Side chain swaps in a minibinder against a Paraburkholderia protein

The starting design was a three-helix, 77-residue minibinder that sat against a predicted transcriptional regulator from Paraburkholderia, mainly through its second and third helices.

Target: MTTVTICVESRDAMKAKFVAAMKGEAQGQFITFQSTSDLFRTMTPLRWELIAAMTGAGAMSIRELARRLDREQEQVHEDVRALLNVGVLDHAENEAVVFPYDVVHVDFTIEPKHVEEYRHR

Starting binder: MNKKEIQEMLEKMNPDELLKAYQESDKIVSKIKEILDKLIKENPDKKEEIEKIKKEYQRKFAGLFNLIFKQLIRADD

Co-folded model of the target and the binder:
Amino acid sequence: MTTVTICVESRDAMKAKFVAAMKGEAQGQFITFQSTSDLFRTMTPLRWELIAAMTGAGAMSIRELARRLDREQEQVHEDVRALLNVGVLDHAENEAVVFPYDVVHVDFTIEPKHVEEYRHR
Amino acid sequence: MNKKEIQEMLEKMNPDELLKAYQESDKIVSKIKEILDKLIKENPDKKEEIEKIKKEYQRKFAGLFNLIFKQLIRADD
């Protein structure tokens, strides 16, 4: 059983995870967004339904996915493209797409912002 | 190069190559951010237009970082 955690992490926090993985520390499966705004812009209600339909279902074509969702193929294609771009979905063989996880955990924290000016980055 | 081609290229990389790809991509996105932030300060009447461009680049690179990290975990056999 493979669990993916969808979370919000800064680029610096992601760099820390990358360095830890290079040192051999076990890492979980993560899909990161750099802000809650990006997370919710990408993960619309209809896109969550799409992920639910694909969770544990293996690779499928966009046409098959649209049939399962009872949605127009062009709309599903747009959602799939957006999810591929952010790394939520993976390409599979024969033009198929896959969500290769059995469980989705969503975990993020909102903290107060510092008053100090952001200088660069 | 499209996302499918990028995914296939990353699948062939060893961990050192993946780290280098991450580091170079991080440098590029930082430089782009600096340029766009300066353009916003110099052109406040175009702030919304430039912010839209900045968000698009940030989202594209966030996706790339996810792909590189995912591949590193898989290569950690």
């Amino acid at each position: 059983m493979t669990t993916v955690t969808i979370c919000v992490e800064s680029r610096d926090a992601m760099k820390a995870k990358f360095v830890a993985a290079m040192k051999g520390e076990a890492q979980g499966q993560f899909i990161t967004f750099q802000s809650t705004s990006d997370l919710f812009r990408t993960m619309t209600p209809l896109r969550w339904e799409l992920i639910a339909a694909m969770t544990g279902a293996g690779a499928m074509s966009i046409r098959e996915l649209a049939r399962r969702l009872d949605r127009e193929q062009e709309q599903v294609h747009e959602d799939v493209r957006a999810l591929l771009n952010v790394g939520v979905l993976d390409h599979a063989e024969n033009e198929a797409v896959v969500f290769p996880y059995d469980v989705v955990h969503v975990d993020f924290t909102i903290e107060p912002k510092h008053v100090e000016e952001y200088r660069h980055r | 190069m499209n996302k499918k081609e990028i995914q296939e290229m990353l699948e062939k990389m060893n961990p050192d190559e993946l780290l280098k790809a991450y580091q170079e991509s991080d440098k590029i996105v930082s430089k782009i951010k600096e340029i766009l932030d300066k353009l916003i300060k110099e052109n406040p009447d175009k702030k919304e237009e430039i912010e839209k461009i900045k968000k698009e680049y940030q989202r594209k690179f966030a996706g790339l970082f996810n792909l590189i990290f995912k591949q590193l975990i898989r290569a950690d056999d």

Binder Leu19, Tyr22, Ile68, Phe69 and Leu72 gathered around target Phe18. Binder Asp26 paired with target Arg11, binder Lys70 and Arg74 paired with target Asp90, and helix 1 reached target His91. Nothing was measured in a lab, so all structures and outcomes here are computed. Each mutant was built on the running best, and its swaps were carried forward only where stated.

The first mutant was Leu18Phe+Ser30Asp+Ile68Val. Binder Leu18 had grazed target Phe18, Ile68 had packed against it, and Ser30 had hydrogen bonded to target Arg11. The variant was predicted to bind less tightly than the start. It had no reliable pose, so contacts could not explain the loss.

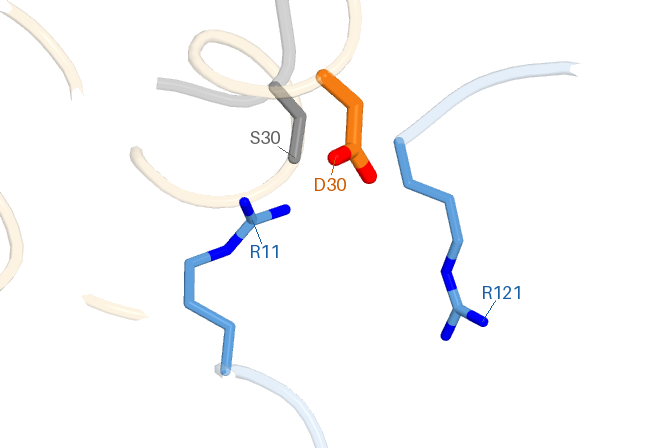
Ser30Asp laid onto the earlier pose near target Arg11 and Arg121, with the old side chain gray, the new one orange and target residues blue. These views use one predicted model apiece and draw its polar contacts as dashes; some don't hold up in repeat predictions, and the text doesn't count them.

Gln7Arg replaced a helix 1 residue that hydrogen bonded to the backbone of target His91. For predicted binding, the swap was neutral. Arginine only brushed target Asp90 and His91, suggesting that the bond had contributed little.

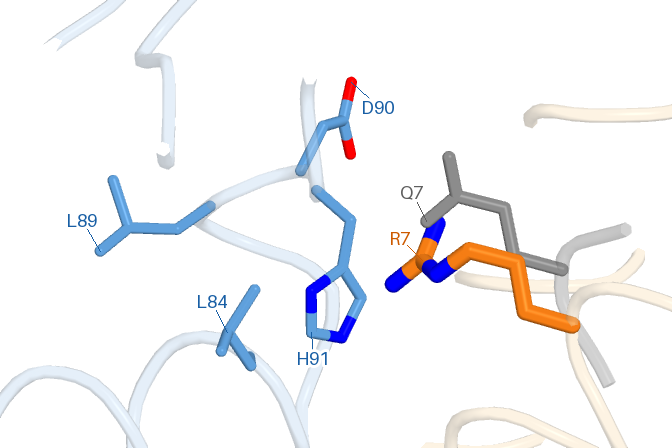
Gln7Arg near target Asp90 and His91.

Phe65Gln removed a helix 3 ring that lay against target Arg11. Compared with the running best, the computed result was equivalent. Glutamine just reached target Gln34, so the ring's contact appeared dispensable.

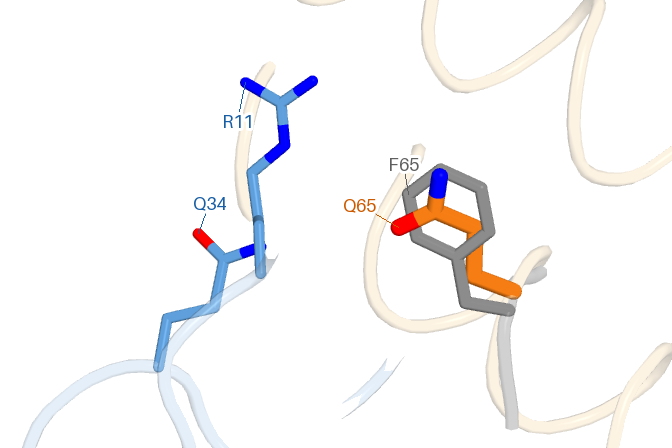
Phe65Gln with target Arg11 and Gln34.

Leu19Phe changed a helix 2 residue resting on target Phe18 and Met22. Under this swap, the modelled interface became far stronger, and the mutant became the running best. Phenylalanine kept both partners, while binder Phe65 moved onto target Met14 and Phe18. The broader ring probably filled this hydrophobic patch more completely.

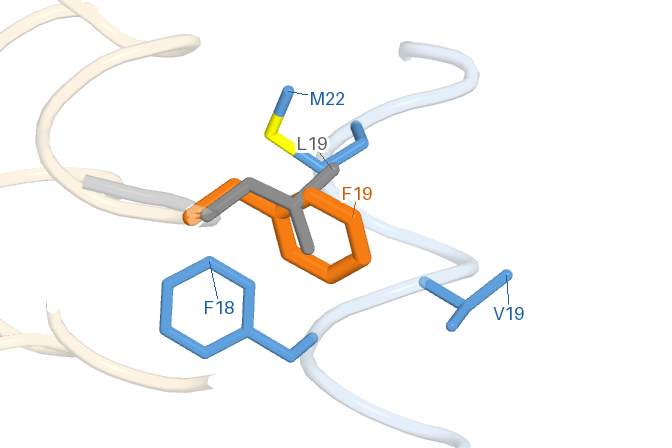
Leu19Phe beside target Phe18, Val19 and Met22.

Lys3Ser shortened a helix 1 side chain that leaned on target Asn85. This variant was expected to bind much more tightly, and it was carried forward. Serine hydrogen bonded to target His91, plausibly anchoring the helix without the cost of ordering a long, flexible lysine.

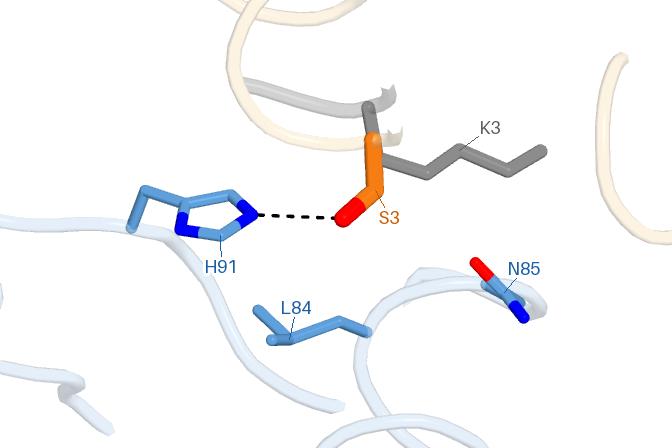
Lys3Ser with target Leu84, Asn85 and His91.

Tyr22Gln replaced the helix 2 ring lying across target Lys15 and Phe18. As far as predicted binding went, it was highly detrimental. Glutamine found no lasting contact, the pose shifted, and binder Asp26 lost its salt bridge to target Arg11. The ring seemed to seat the whole helix.

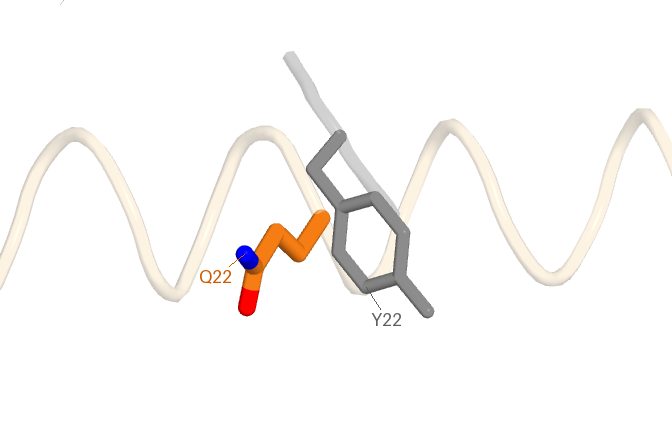
Tyr22Gln, with the old binder laid onto the new pose and no target residue close enough to draw.

Lys4Gln+Tyr22Ser+Ile73Phe spanned all three helices. Binder Lys4 had contacted target His91 and Glu95, Tyr22 target Lys15 and Phe18, and Ile73 target Gln27. Against the running best, the prediction was far worse. In a shifted pose, binder Gln4 lacked the salt bridge to target Glu95 and Ser22 hardly reached target Lys15, although Phe73 spread over the patch around target Phe18. Losing the ring at position 22 was a likely cause, though not isolated here.

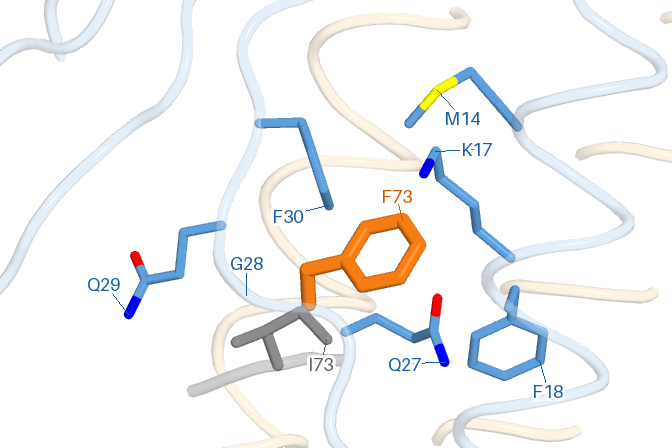
Ile73Phe among target Met14, Lys17, Phe18, Gln27 and Phe30.

Ile68Phe enlarged a helix 3 residue touching target Phe18. With it, the modelled interface became weaker. The new ring met the same partner, while binder Phe61 lost contact with target Arg11. The extra bulk may have disturbed neighboring packing.

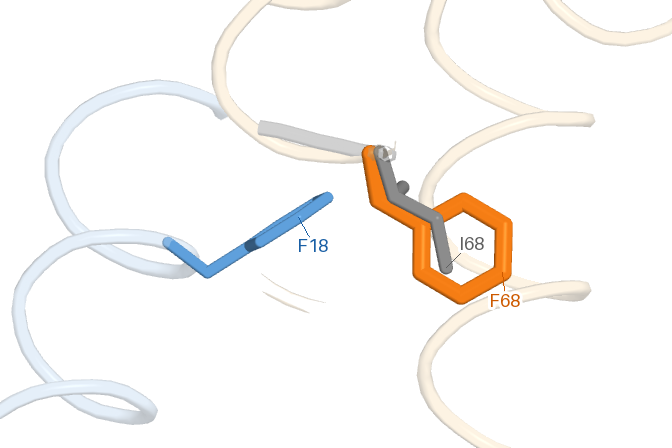
Ile68Phe beside target Phe18.

In Asp16Leu+Phe19Met+Arg74Pro, binder Asp16 had skimmed target Met22, Phe19 had covered target Phe18 and Met22, and Arg74 had bonded to target Asp90 and Tyr101. The variant was predicted to bind far less tightly. The pose moved, with binder Leu16 making no stable contact, Met19 keeping the ring's partners, and Pro74 bonding through its backbone to target Gln29. The lost ring, the lost salt bridge or proline's strain on a helix could each have contributed.

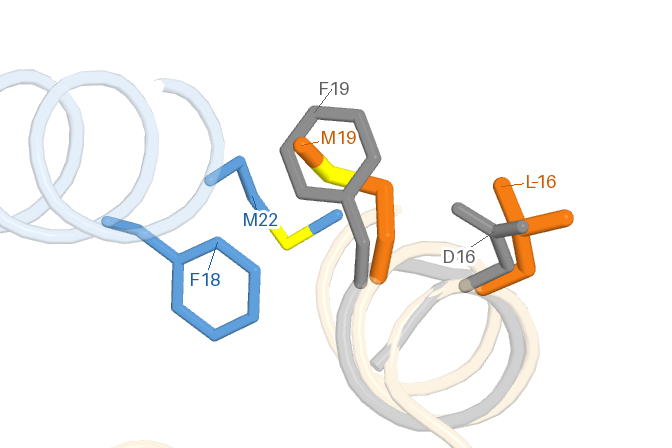
Phe19Met and Asp16Leu with target Phe18 and Met22.

Next came Asp16Gln+Gly63Arg+Lys70Arg. Binder Asp16 had lightly touched target Met22, as Gly63 had target Asn85 and Val86, while Lys70 had bonded to target Gly87 and Asp90. For computed binding, the combination was detrimental. Binder Gln16 stayed peripheral, Arg63 pressed against target Asn85 and Val86, and Arg70 added a hydrogen bond to target Tyr101. Other helix 3 contacts were lost, perhaps to accommodate the arginines.

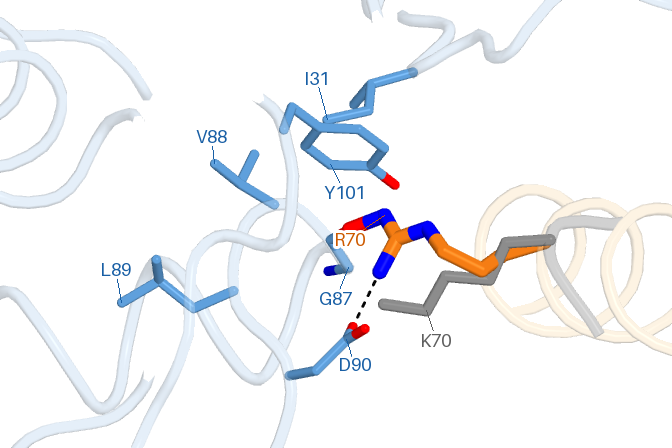
Lys70Arg near target Gly87, Asp90 and Tyr101.

Lys4Arg exchanged the binder lysine that contacted target His91 and paired with target Glu95. The prediction came out level with the running best. Arginine held on to target His91 and traded the salt bridge for a hydrogen bond to the backbone of target Ala92, apparently an even exchange.

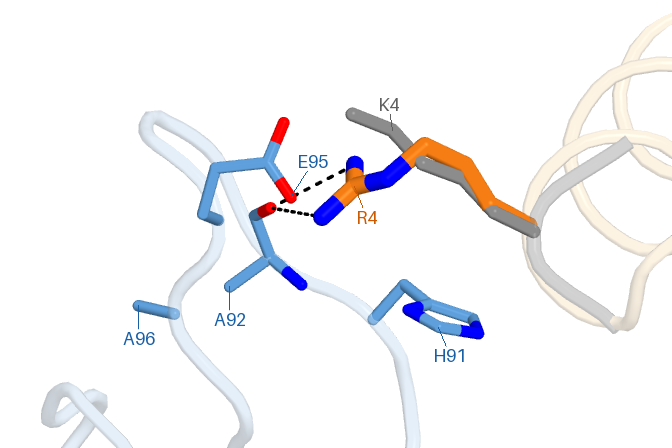
Lys4Arg with target His91, Ala92 and Glu95.

Leu18Phe, now alone, enlarged the helix 2 leucine that grazed target Phe18. Under this swap, the predicted interface became much weaker. No dependable pose emerged. One possibility is that the ring crowded the binder's own helices.

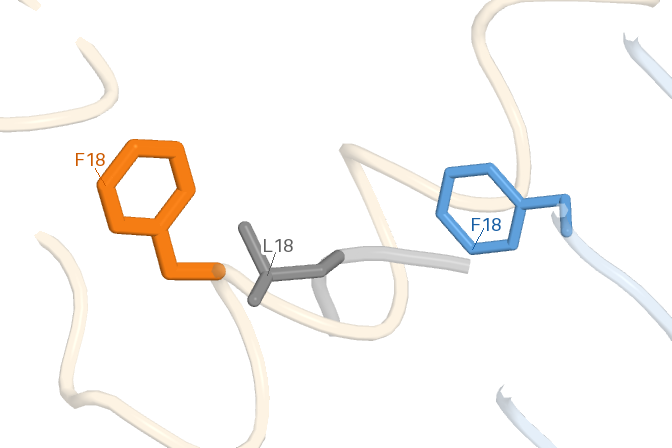
Binder Leu18Phe laid onto the earlier pose beside target Phe18.

Asp16Gln by itself removed a helix 2 charge at the fringe of target Met22. The variant was expected to bind about as well as the running best. Glutamine made equally faint contact, which pointed to the arginine swaps as the likelier trouble in Asp16Gln+Gly63Arg+Lys70Arg.

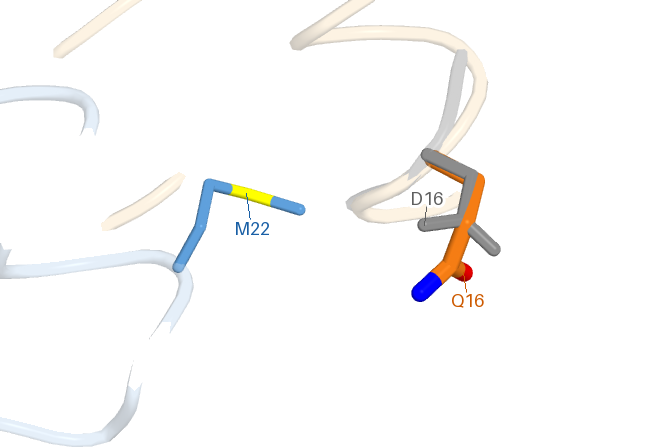
Asp16Gln near target Met22.

Arg59Asn replaced a helix 3 arginine that paired with target Asp38 but also lay against the positive target Arg41. In terms of predicted binding, it was neutral. Asparagine scarcely reached target Asp38, and binder Lys55 took over the salt bridge, which may have compensated.

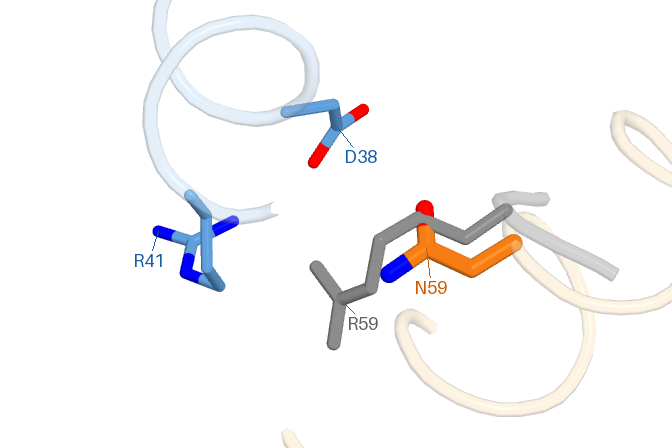
Arg59Asn with target Asp38 and Arg41.

Phe69Tyr added a hydroxyl to the helix 3 ring nestled against target Lys17, Phe18 and Gln27. Set beside the running best, it was computed to be equivalent. Tyrosine contacted target Lys17, Phe18 and Phe30 and hydrogen bonded to the backbone of target Gly28. That bond perhaps only repaid the cost of taking the hydroxyl out of water.

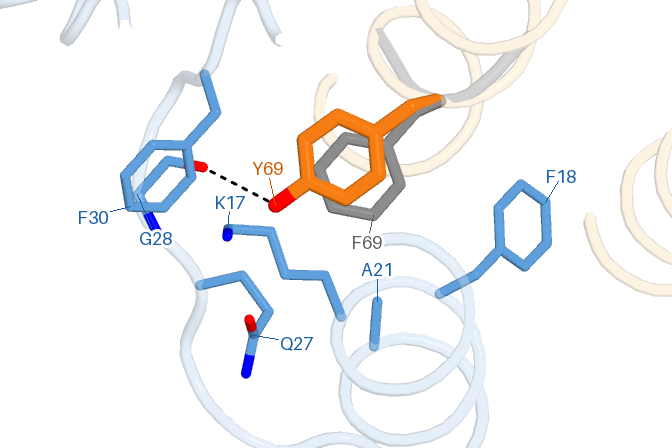
Phe69Tyr among target Lys17, Phe18, Gly28 and Phe30.

Asn66His altered a helix 3 residue that sat on target Ile31 and bridged the backbones of target Thr32 and Val86. With this swap, the modelled interface weakened. Histidine kept the bond to target Val86 but bonded to target Phe30 instead of Thr32. The small amide probably matched the backbone spacing better.

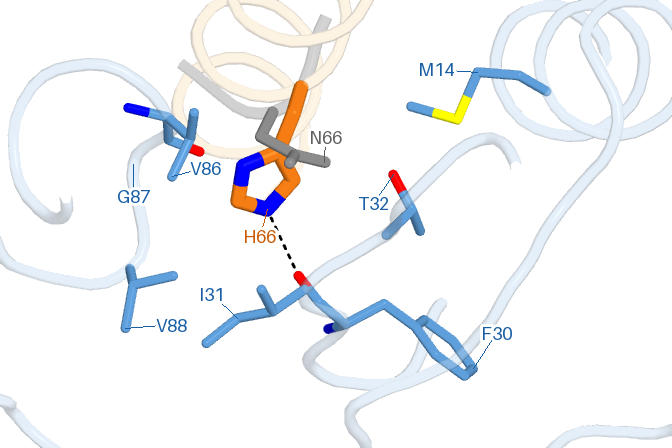
Asn66His near target Phe30, Ile31, Thr32 and Val86.

In Tyr22Phe+Val29Leu+Asp76Leu, binder Tyr22 had rested on target Lys15 and Phe18, Val29 had just reached target Arg11, and Asp76 had lacked a regular partner. The variant was predicted to bind more tightly and became the running best. Binder Phe22 kept the ring's contacts, Leu29 lay along target Arg11, and Leu76, at the end of helix 3, met target Ala21. Wider nonpolar coverage was a plausible reason, but no single swap could be credited.

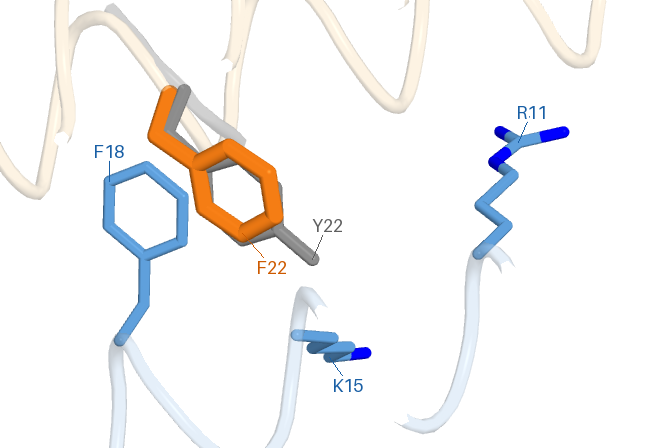
Tyr22Phe with target Arg11, Lys15 and Phe18.

Phe19Tyr modified the binder ring that now covered target Phe18, Val19 and Met22. As far as computed binding went, it was neutral. Tyrosine retained target Phe18 and Met22, consistent with the aromatic ring being what mattered.

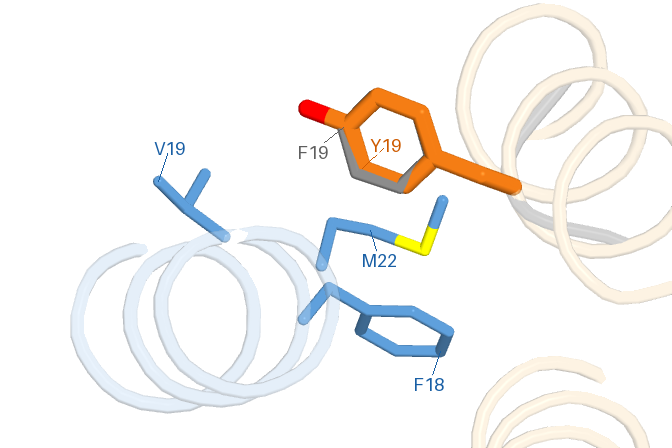
Phe19Tyr beside target Phe18, Val19 and Met22.

Gln7Asp shortened the binder side chain that touched target His91 and bonded to its backbone. Relative to the running best, the prediction was about the same. Aspartate made only glancing contact there, again suggesting that this bond was optional.

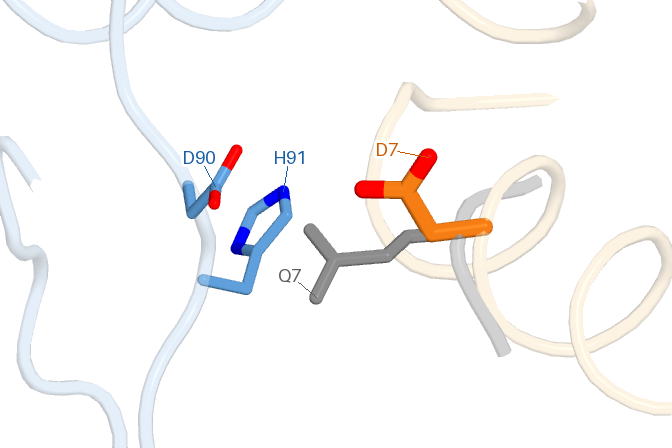
Gln7Asp near target Asp90 and His91.

The best design overall carried Lys3Ser+Leu19Phe+Tyr22Phe+Val29Leu+Asp76Leu. It had a confidently modelled interface and was predicted to bind far better than the start.

Final binder: MNSKEIQEMLEKMNPDELFKAFQESDKILSKIKEILDKLIKENPDKKEEIEKIKKEYQRKFAGLFNLIFKQLIRALD

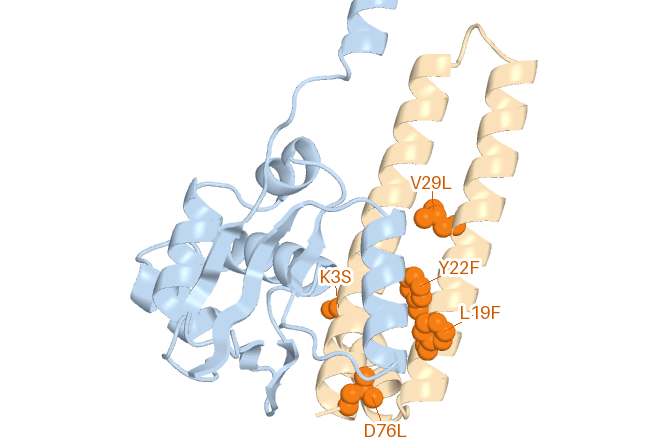
The final complex, with the target pale blue, the binder pale orange and side chains that differ from the start as orange spheres.

Above all, the predictions favored hydrophobic cover for the target helix bearing Phe18 and Met22. That meant aromatic rings at binder positions 19, 22 and 69, where either phenylalanine or tyrosine served, with leucine at 18 and isoleucine at 68. Leucines at 29 and 76 were favored as part of a group with binder Phe22. Among polar contacts, the predictions preferred a small serine at 3 for target His91 and asparagine at 66 for the target backbone. The best design also kept salt bridges from binder Asp26 to target Arg11 and from binder Lys70 and Arg74 to target Asp90, though none was tested alone.

Binder positions 4, 7, 16, 59 and 65 tolerated the single swaps tried. The predictions argued against removing the ring at 22, putting phenylalanine at 18 or 68, or using histidine at 66. Proline at 74 and the arginine pair at 63 and 70 also looked risky, although they appeared only in combined mutants.